# Shaping a nanobody against a carboxymuconolactone decarboxylase family protein

The target is a carboxymuconolactone decarboxylase family protein from Chengkuizengella sp. 2205SS18-9, possibly a single domain of it. The binder is a 119-residue nanobody. Nothing here has been tested at the bench: all structures and effects on binding are computed.

Target sequence: MLDLSTELSGVFNQFYEKTIEGESLSEKEKVVAILTAATILGDKDTLKNIVISAKQLGFTNEQLGQINGITIAIRGQHLKNQFHVKVENKQANSCCQ

Starting nanobody: QVQLVESGGGLVQAGGSLRLSCTASGRTSKIYAMAWFRQAPGKEREFLATVSRFGLRIYYMDSVKGRFTISRDKGKNTVYLQMDSLKPEDTAVYYCTAREAGEEEYQYWGQGTQVTVSS

Backbone model:
């Protein structure tokens, strides 16, 4: 629905494209960031396309697997923490928190 | 300055396939997105497809979606248009184009390559 506003859509597109074009990160560092974001969003089309770009830049399957695995591990830890039951110390004087 | 050179145009029978190539040279680091346009005789230029850096944004006009595939190859200096299931209505001059980040219009244009689809 943002496309209904020509002004806001234009500002977003400039932000998006200039962010991707920025030079503070190397091309390989940008691939890592994009792959991670697409994995979290579940964006299958972006994932497919970023993997193609990554291979053209020399990423190995092991490296791509590790980047994805780090993302999964962090999400898994987050899910584990949502159901975490704090084990209360049965001794007086123990710090909680 | 960016220079774009298309190749791969020609004559093909309806239902056939053709692959267009476009190689960029010059200040290619300025290129954020590449696209294909076409112009049939007596018609306005028509946007067909675009692919951005890292393939993050790939977009097709409905008239070619499912039949045409845009891609970029190693070094991002070359863009392709794979055209399948060609129809006589696809007969046109096909232009390779490129733009810099943040620009609304494509600033760099090739000379065009003729595609003719016979019945």
């Amino acid at each position: 629905m943002l496309d209904l506003s020509t002004e806001l859509s234009g500002v977003f597109n400039q932000f998006y494209e200039k962010t991707i074009e920025g030079e503070s990160l190397s091309e390989k560092e940008k691939v890592v960031a994009i792959l991670t974001a697409a994995t979290i969003l579940g964006d299958k089309d972006t994932l497919k396309n970023i993997v193609i770009s990554a291979k053209q830049l020399g990423f190995t399957n092991e490296q791509l697997g590790q980047i994805n695995g780090i993302t999964i591990a962090i999400r898994g830890q987050h899910l584990k923490n949502q159901f975490h039951v704090k084990v209360e110390n049965k001794q007086a004087n123990s710090c909680c928190q | 300055q960016v220079q774009l050179v298309e190749s791969g145009g020609g004559l093909v029978q309806a239902g056939g396939s053709l692959r267009l190539s476009c190689t960029a040279s010059g200040r290619t680091s300025k290129i954020y997105a590449m696209a294909w346009f076409r112009q049939a005789p007596g018609k306005e230029r028509e946007f067909l497809a675009t692919v951005s850096r890292f393939g993050l944004r790939i977009y097709y006009m409905d008239s070619v979606k499912g039949r045409f595939t845009i891609s970029r190859d190693k070094g991002k200096n070359t863009v392709y248009l794979q055209m399948d299931s060609l129809k006589p209505e696809d007969t046109a001059v096909y232009y390779c184009t490129a733009r810099e980040a943040g620009e609304e219009e494509y600033q760099y244009w090739g000379q065009g390559t003729q595609v003719t689809v016979s019945s």

Residues are numbered sequentially along each chain, not by an antibody scheme. The nanobody starts against a helical surface. In its CDR2, Phe54 and Leu56 lie on a greasy patch around target Ile20 and Ile34, while Arg53 forms salt bridges with target Glu21 and Glu27. Tyr32 of CDR1 and Arg99, Ala101 and Gly102 of CDR3 gather around target Glu17.

Each round changes the template, meaning the best design so far. All changes are in the binder.

## Round 1

Following p.Arg99Leu + p.Glu103Arg, the target is predicted to be bound less well than by the template. Binder Arg99 pairs with target Glu17, a salt bridge leucine cannot make, while binder Glu103 has no stable partner. The variant cannot be placed reliably, so the missing bridge is only a plausible cause. The template stays.

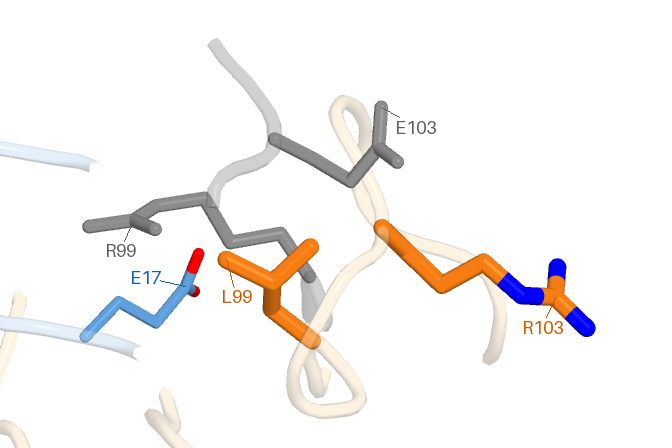
Close-up of p.Arg99Leu + p.Glu103Arg near target Glu17, with old side chains gray, new ones orange and target residues blue. The close-ups each come from a single predicted structure, whose polar contacts are dashed; the discussion ignores those that don't recur across predictions.

## Round 2

In predicted binding, the p.Ser29Thr + p.Ala101Ser variant is impaired, and it is dropped. Binder Ser29 only grazes target Glu21, whereas binder Ala101 rests against Glu17 and Glu21. Serine makes that small contact more polar, but without a dependable model of the complex, neither change can be blamed.

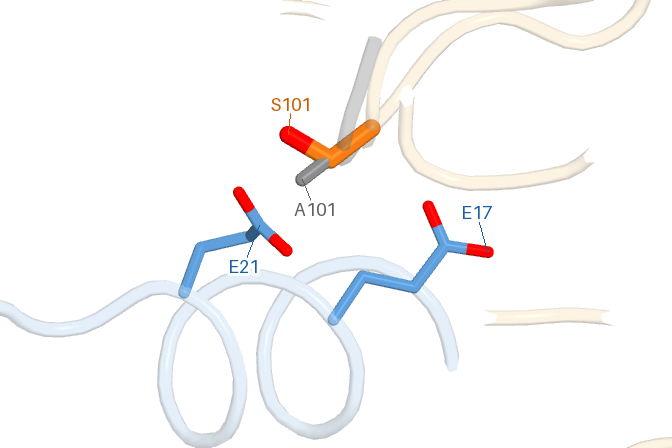
Position 101 in p.Ala101Ser, with target Glu17 and Glu21.

## Round 3

The pair p.Tyr32Phe + p.Arg99Thr is expected to weaken binding. Phenylalanine keeps the ring that lies on target Glu17 and Ile20 but lacks its hydroxyl, and threonine cannot replace the salt bridge to Glu17. No clear binding mode emerges. As in round 1, removing binder Arg99 accompanies a loss, and the template stands.

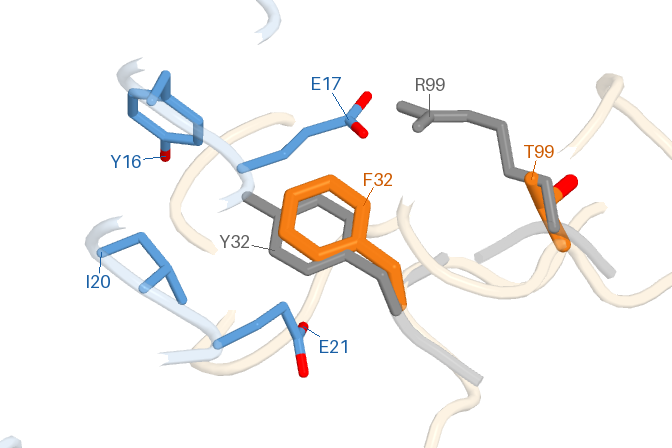
The p.Tyr32Phe + p.Arg99Thr changes beside target Tyr16, Glu17, Ile20 and Glu21.

## Round 4

With p.Arg57Asn + p.Ala101Arg, the binder's modelled hold on the target loosens. Binder Arg57 hydrogen-bonds to target Asn13 and leans on Tyr16, which the shorter asparagine may not reach. Arginine at 101 might suit the nearby glutamates in charge, but it is far bulkier than alanine. The variant's placement is too uncertain to check either idea, and neither change is kept.

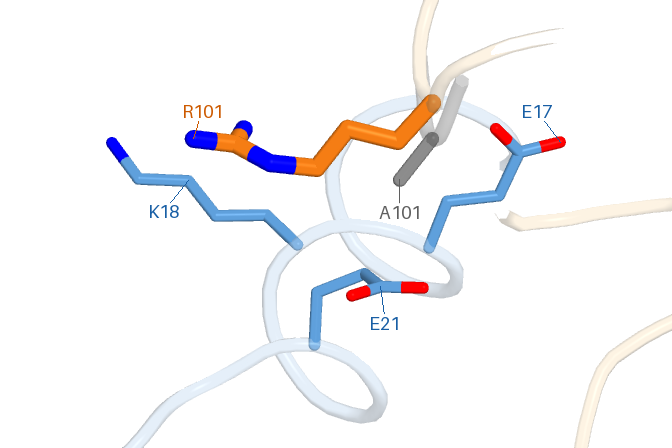
Target Glu17, Lys18 and Glu21 around p.Ala101Arg.

## Round 5

For p.Gly55His + p.Glu103Gly, the predicted effect on binding is favorable. Binder Gly55 offers only a backbone hydrogen bond to target Asn49. Histidine keeps it, lays its ring against Asn49 and Ile52, and hydrogen-bonds to target Ser53. Position 103 has no lasting contact before or after, and binder Arg57 lets go of Asn13 and Tyr16.

The histidine is the likelier contributor, though removing a negative charge near an acidic surface could also help. Both changes enter the template.

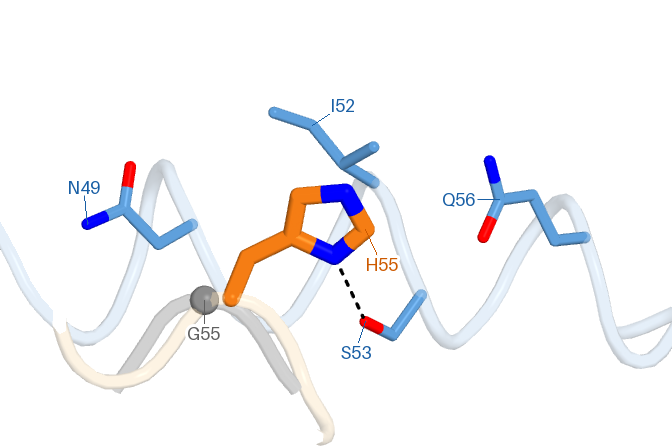
The p.Gly55His change with target Asn49, Ile52, Ser53 and Gln56.

## Round 6

Set against the template, p.Phe54Leu + p.His55Gly is predicted to underperform. Binder Phe54 touches target Ile20, Glu27, Lys30, Val31, Ile34, Ile50 and Ser53. Leucine retains just Lys30 and Ser53, including the backbone hydrogen bond to the latter. Glycine gives up the histidine's side-chain contacts, and binder Arg57 replaces Leu56 against target Tyr16. Shrinking both neighbors together may leave too little contact, and the template is retained.

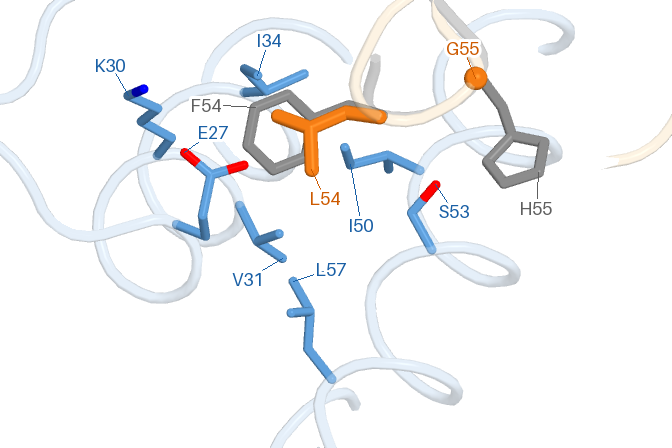
The p.Phe54Leu + p.His55Gly changes among target Glu27, Lys30, Val31, Ile34, Ile50 and Ser53.

## Round 7

After p.Leu56Tyr + p.Ile58Met, the target is expected to be held far less well. Binder Leu56 nestles against target Tyr16, Ile20 and Ile34, while binder Ile58 just brushes Asn49. A large, rigid tyrosine may not fit the leucine's space, although no trustworthy arrangement is available to confirm a clash. The pair is discarded.

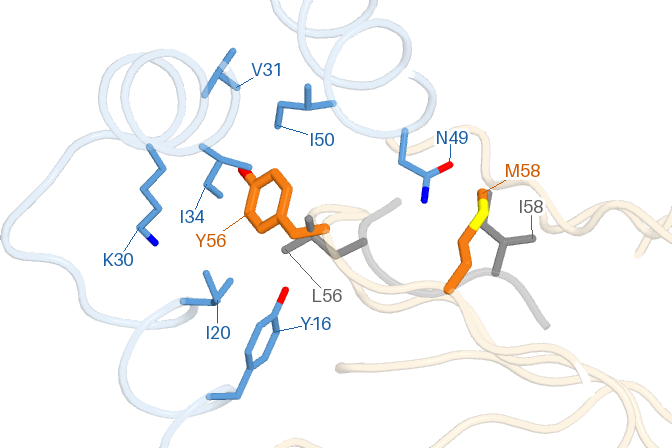
Target Tyr16, Ile20, Ile34 and Asn49 near p.Leu56Tyr + p.Ile58Met.

## Round 8

The p.Ala101Thr + p.Gly102Lys variant is severely impaired in predicted binding and is set aside. This part of CDR3 runs close to the target helix: Ala101 touches target Glu17 and Glu21, and the Gly102 backbone bonds to Glu17. The variant finds no convincing position, perhaps because the extra bulk disturbs that close approach.

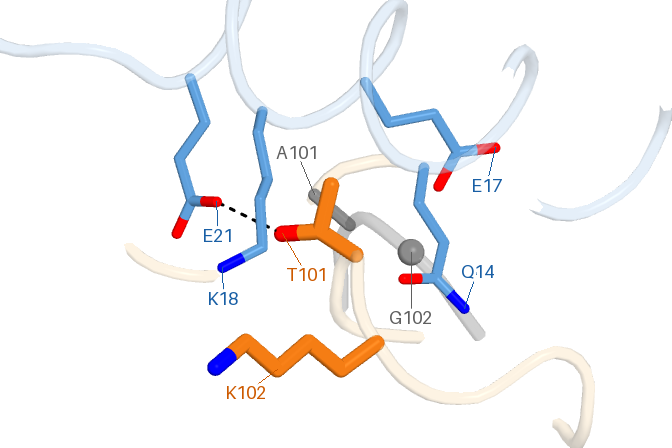
The p.Ala101Thr + p.Gly102Lys changes facing target Gln14, Glu17, Lys18 and Glu21.

## Round 9

Making p.Arg53Tyr + p.Gln107Pro improves predicted binding. Binder Arg53 forms salt bridges with target Glu21 and Glu27, but also sits near the like charge of target Lys30. Tyrosine rests on Ile20 and Glu21 and hydrogen-bonds to both Glu27 and Lys30. Binder Ala101 also gains contact with target Lys18.

A hydroxyl can donate and accept hydrogen bonds, which probably suits this mixed-charge site better than a positive group does. Position 107 makes no consistent contact, though proline could affect the loop's shape. Both changes are carried forward.

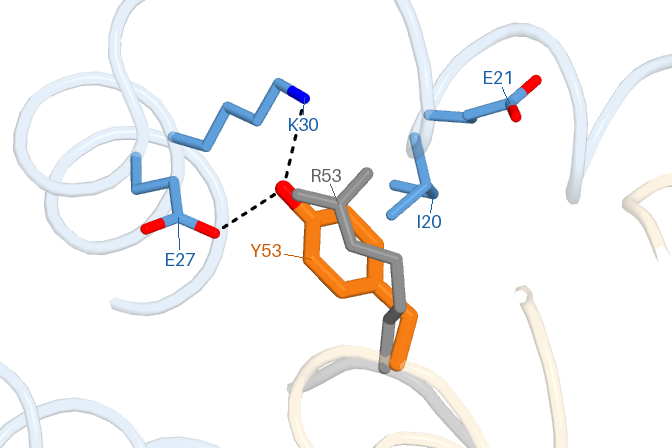
The p.Arg53Tyr change amid target Ile20, Glu21, Glu27 and Lys30.

## Round 10

With p.Tyr32His + p.Phe54Val, the computed grip loosens sharply. Binder Tyr32 covers target Glu17 and Ile20, and binder Phe54 reaches Val31, Ile34 and Ile50. Both replacements are smaller, and valine may be too short for that patch. With no credible complex, their effects cannot be separated. The template stays.

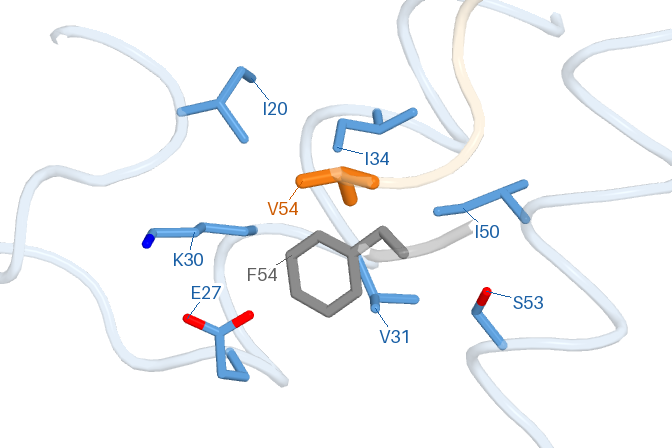
Target Ile20, Val31, Ile34, Ile50 and Ser53 around p.Phe54Val.

## Round 11

The prediction for p.Lys30Glu + p.Tyr32Glu is strongly unfavorable, and both are rejected. The binder's Lys30 loses its faint contact with target Glu21. Binder Glu32 still touches Glu17 but leaves Ile20, and brings negative charge close to Glu17 and Glu21. Repulsion and loss of the ring probably both matter. Binder Arg57 gains a salt bridge to Glu17, while Ala101 slips off Glu21.

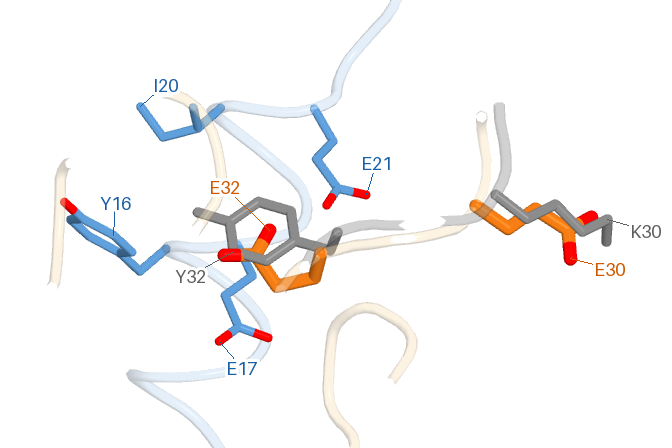
The p.Lys30Glu + p.Tyr32Glu changes near target Tyr16, Glu17, Ile20 and Glu21.

## Round 12

In the modelled comparison, p.Ile58Val + p.Gly102Met falls far short of the template. Binder position 58 skims target Asn49 either way. Methionine preserves the backbone bond to Glu17 and adds contact with target Gln14 and Lys18, while binder Ala101 loses Lys18. These contacts do not explain so large a drop; glycine's backbone freedom may matter. Neither change is adopted.

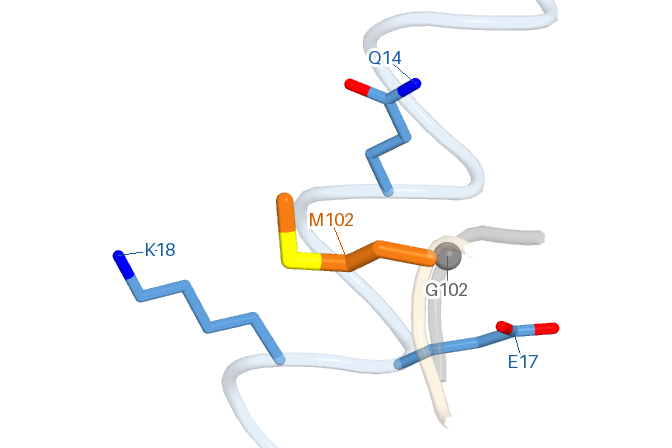
The p.Gly102Met change beside target Gln14, Glu17 and Lys18.

## Round 13

Following p.Ile58Leu + p.Arg99Lys, the target is predicted to be bound more weakly, so the template remains. Binder Leu58 only grazes target Asn49 and Ile52, and Lys99 preserves the salt bridge to Glu17. The contacts show no obvious cause. Arginine's broad guanidinium group may engage the carboxylate better than lysine's amine does.

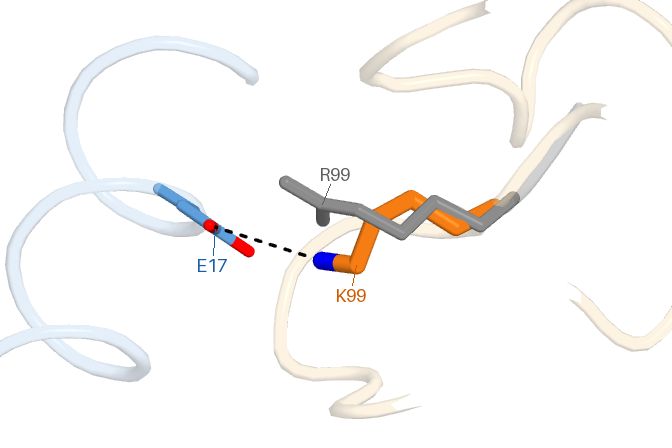
The p.Arg99Lys change opposite target Glu17.

## Round 14

Computed binding is impaired in the p.Ile58Val + p.Gly102Ser variant, which is not kept. Binder Val58 has no steady partner, and Ser102 loses the backbone bond to target Glu17, merely brushing Lys18. Round 12 shares the valine, so its larger loss points to methionine being tolerated less well than serine. The valine's own effect remains unknown.

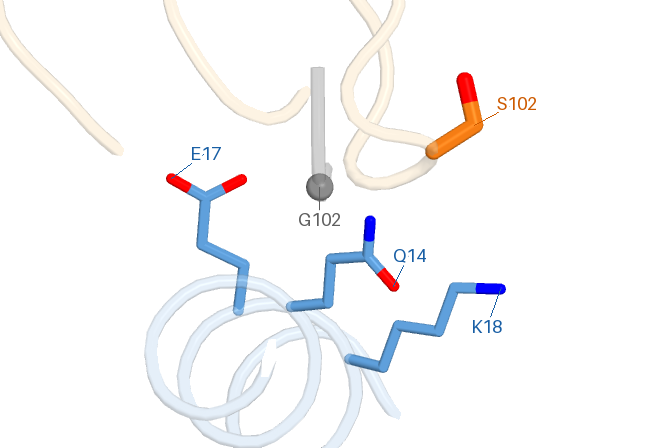
Target Gln14, Glu17 and Lys18 alongside p.Gly102Ser.

## Round 15

The combination p.Lys30Tyr + p.Tyr53Leu weakens predicted binding. Binder position 30 stays at the fringe of target Glu21. Leucine at 53 still covers Ile20 and Glu21 but cannot hydrogen-bond to target Glu27 and Lys30, suggesting that tyrosine supplies more than a greasy surface. The template is unchanged.

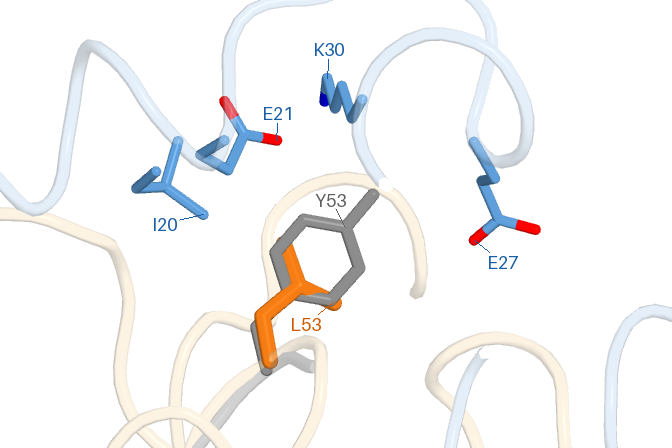
The p.Tyr53Leu change with target Ile20, Glu21, Glu27 and Lys30.

## Round 16

With p.Tyr53Arg + p.Gly103Glu, which restore two starting residues, the hold is expected to slacken. Binder Arg53 regains its salt bridges to target Glu21 and Glu27, but leaves Ile20 and again approaches target Lys30. Binder position 103 hardly touches Glu17 in either form, and Tyr32 gains Glu21. The result fits the reading of round 9, and the template keeps Tyr53 and Gly103.

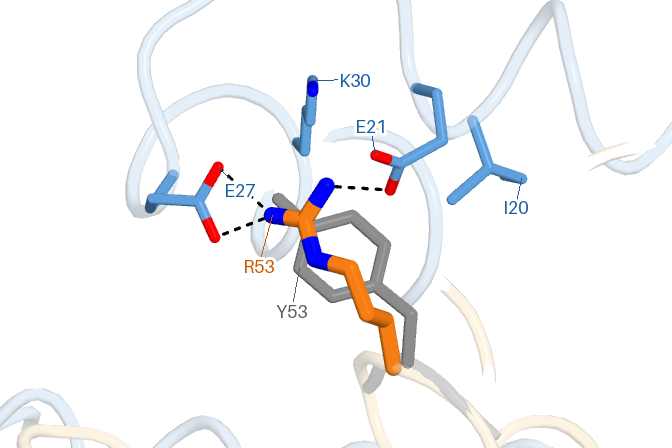
Target Ile20, Glu21, Glu27 and Lys30 surrounding p.Tyr53Arg.

## Round 17

For p.Lys30Val + p.His55Asn, the modelled effect is unfavorable. Binder position 30 remains marginal. Asparagine at 55 keeps the hydrogen bonds to target Asn49 and Ser53 but no longer lies against Ile52. The histidine ring may therefore matter for its surface as well as its polarity. The variant is dropped.

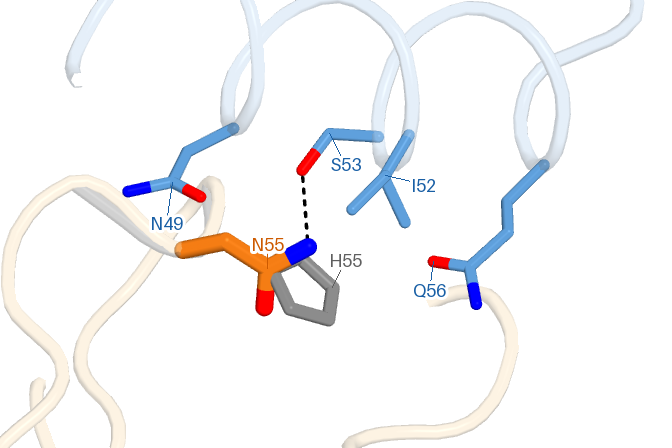
The p.His55Asn change next to target Asn49, Ile52, Ser53 and Gln56.

## Round 18

Against the template, p.Tyr32Arg + p.Tyr53Leu is predicted to perform far worse, and the template stands. Both binder rings on target Ile20 are removed, along with the hydroxyl that bonds to Glu27 and Lys30, and no reliable complex results. Leu53 also appears in the milder loss of round 15, hinting that positive charge at 32 is no substitute for tyrosine, despite the nearby glutamates.

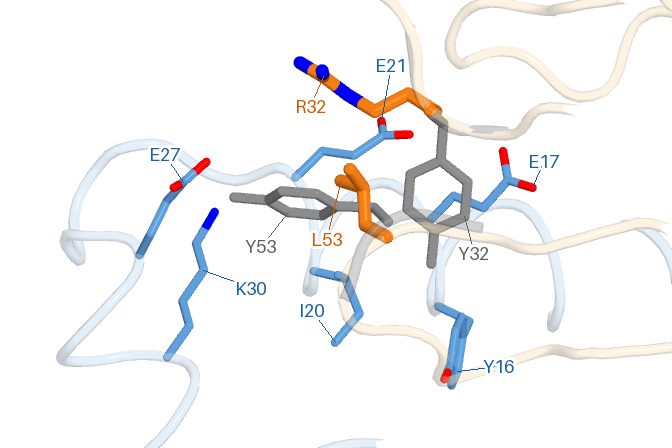
The p.Tyr32Arg + p.Tyr53Leu changes by target Glu17, Ile20, Glu21, Glu27 and Lys30.

## Round 19

Following p.Phe54Leu + p.Leu56Val, the target is predicted to be bound better, and this variant becomes the template. Binder Leu54 keeps target Glu27, Lys30 and Ser53 but gives up Val31, Ile34 and Ile50. Binder Val56 keeps Ile20 and leaves Ile34.

Elsewhere, binder Tyr53 gains packing on Glu27, Ile58 settles on Asn49, and Tyr32 trades Ile20 for Glu21. Binder His55 loses its backbone bond to Asn49, and Ala101 leaves Lys18. The contacts do not clearly explain the gain, though the smaller pair may let CDR2 seat differently. Leu54 also appears in the loss of round 6, so its value seems to depend on its surroundings.

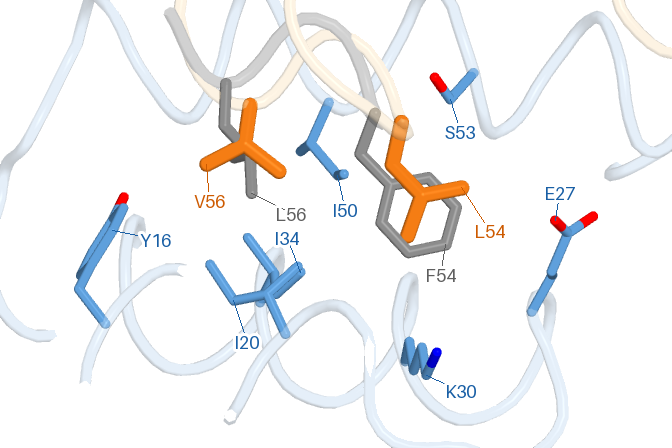
The p.Phe54Leu + p.Leu56Val changes with target Ile20, Glu27, Lys30, Ile34 and Ser53.

## The resulting design

The best design overall comes from round 19 and carries p.Arg53Tyr + p.Phe54Leu + p.Gly55His + p.Leu56Val + p.Glu103Gly + p.Gln107Pro. It is predicted to bind far better than the start, with moderate confidence in the interface.

Final sequence: QVQLVESGGGLVQAGGSLRLSCTASGRTSKIYAMAWFRQAPGKEREFLATVSYLHVRIYYMDSVKGRFTISRDKGKNTVYLQMDSLKPEDTAVYYCTAREAGGEEYPYWGQGTQVTVSS

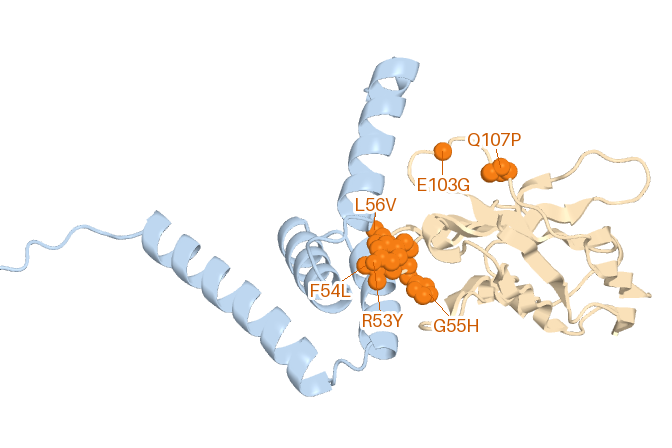
The whole final complex, with the target pale blue, the binder pale orange and side chains that differ from the start as orange spheres.

## What this target wants

Because the changes come in pairs, these preferences are inferences. In CDR2, the predictions favor tyrosine at binder position 53, covering target Ile20 and bonding to both Glu27 and Lys30. At 55 they favor histidine, which combines packing on Ile52 with a hydrogen bond to Ser53. Positions 54 and 56 suit hydrophobic residues, with leucine and valine the best pair tried. From the framework, binder Arg72 makes a backbone hydrogen bond with target Gln56, and Lys74 rests on Gln56 and Leu57.

Around target Glu17 and Glu21, the predictions favor keeping binder Tyr32 for packing, Arg99 for the salt bridge, and the small Ala101 and Gly102 for a close approach.

They argue against charge of either sign at binder position 32, arginine at 53 beside target Lys30, a bulky ring at 56, and larger side chains at 101 and 102. Extra contacts alone are a poor guide here: the modelled gains seem to follow matching polarity and a comfortable fit.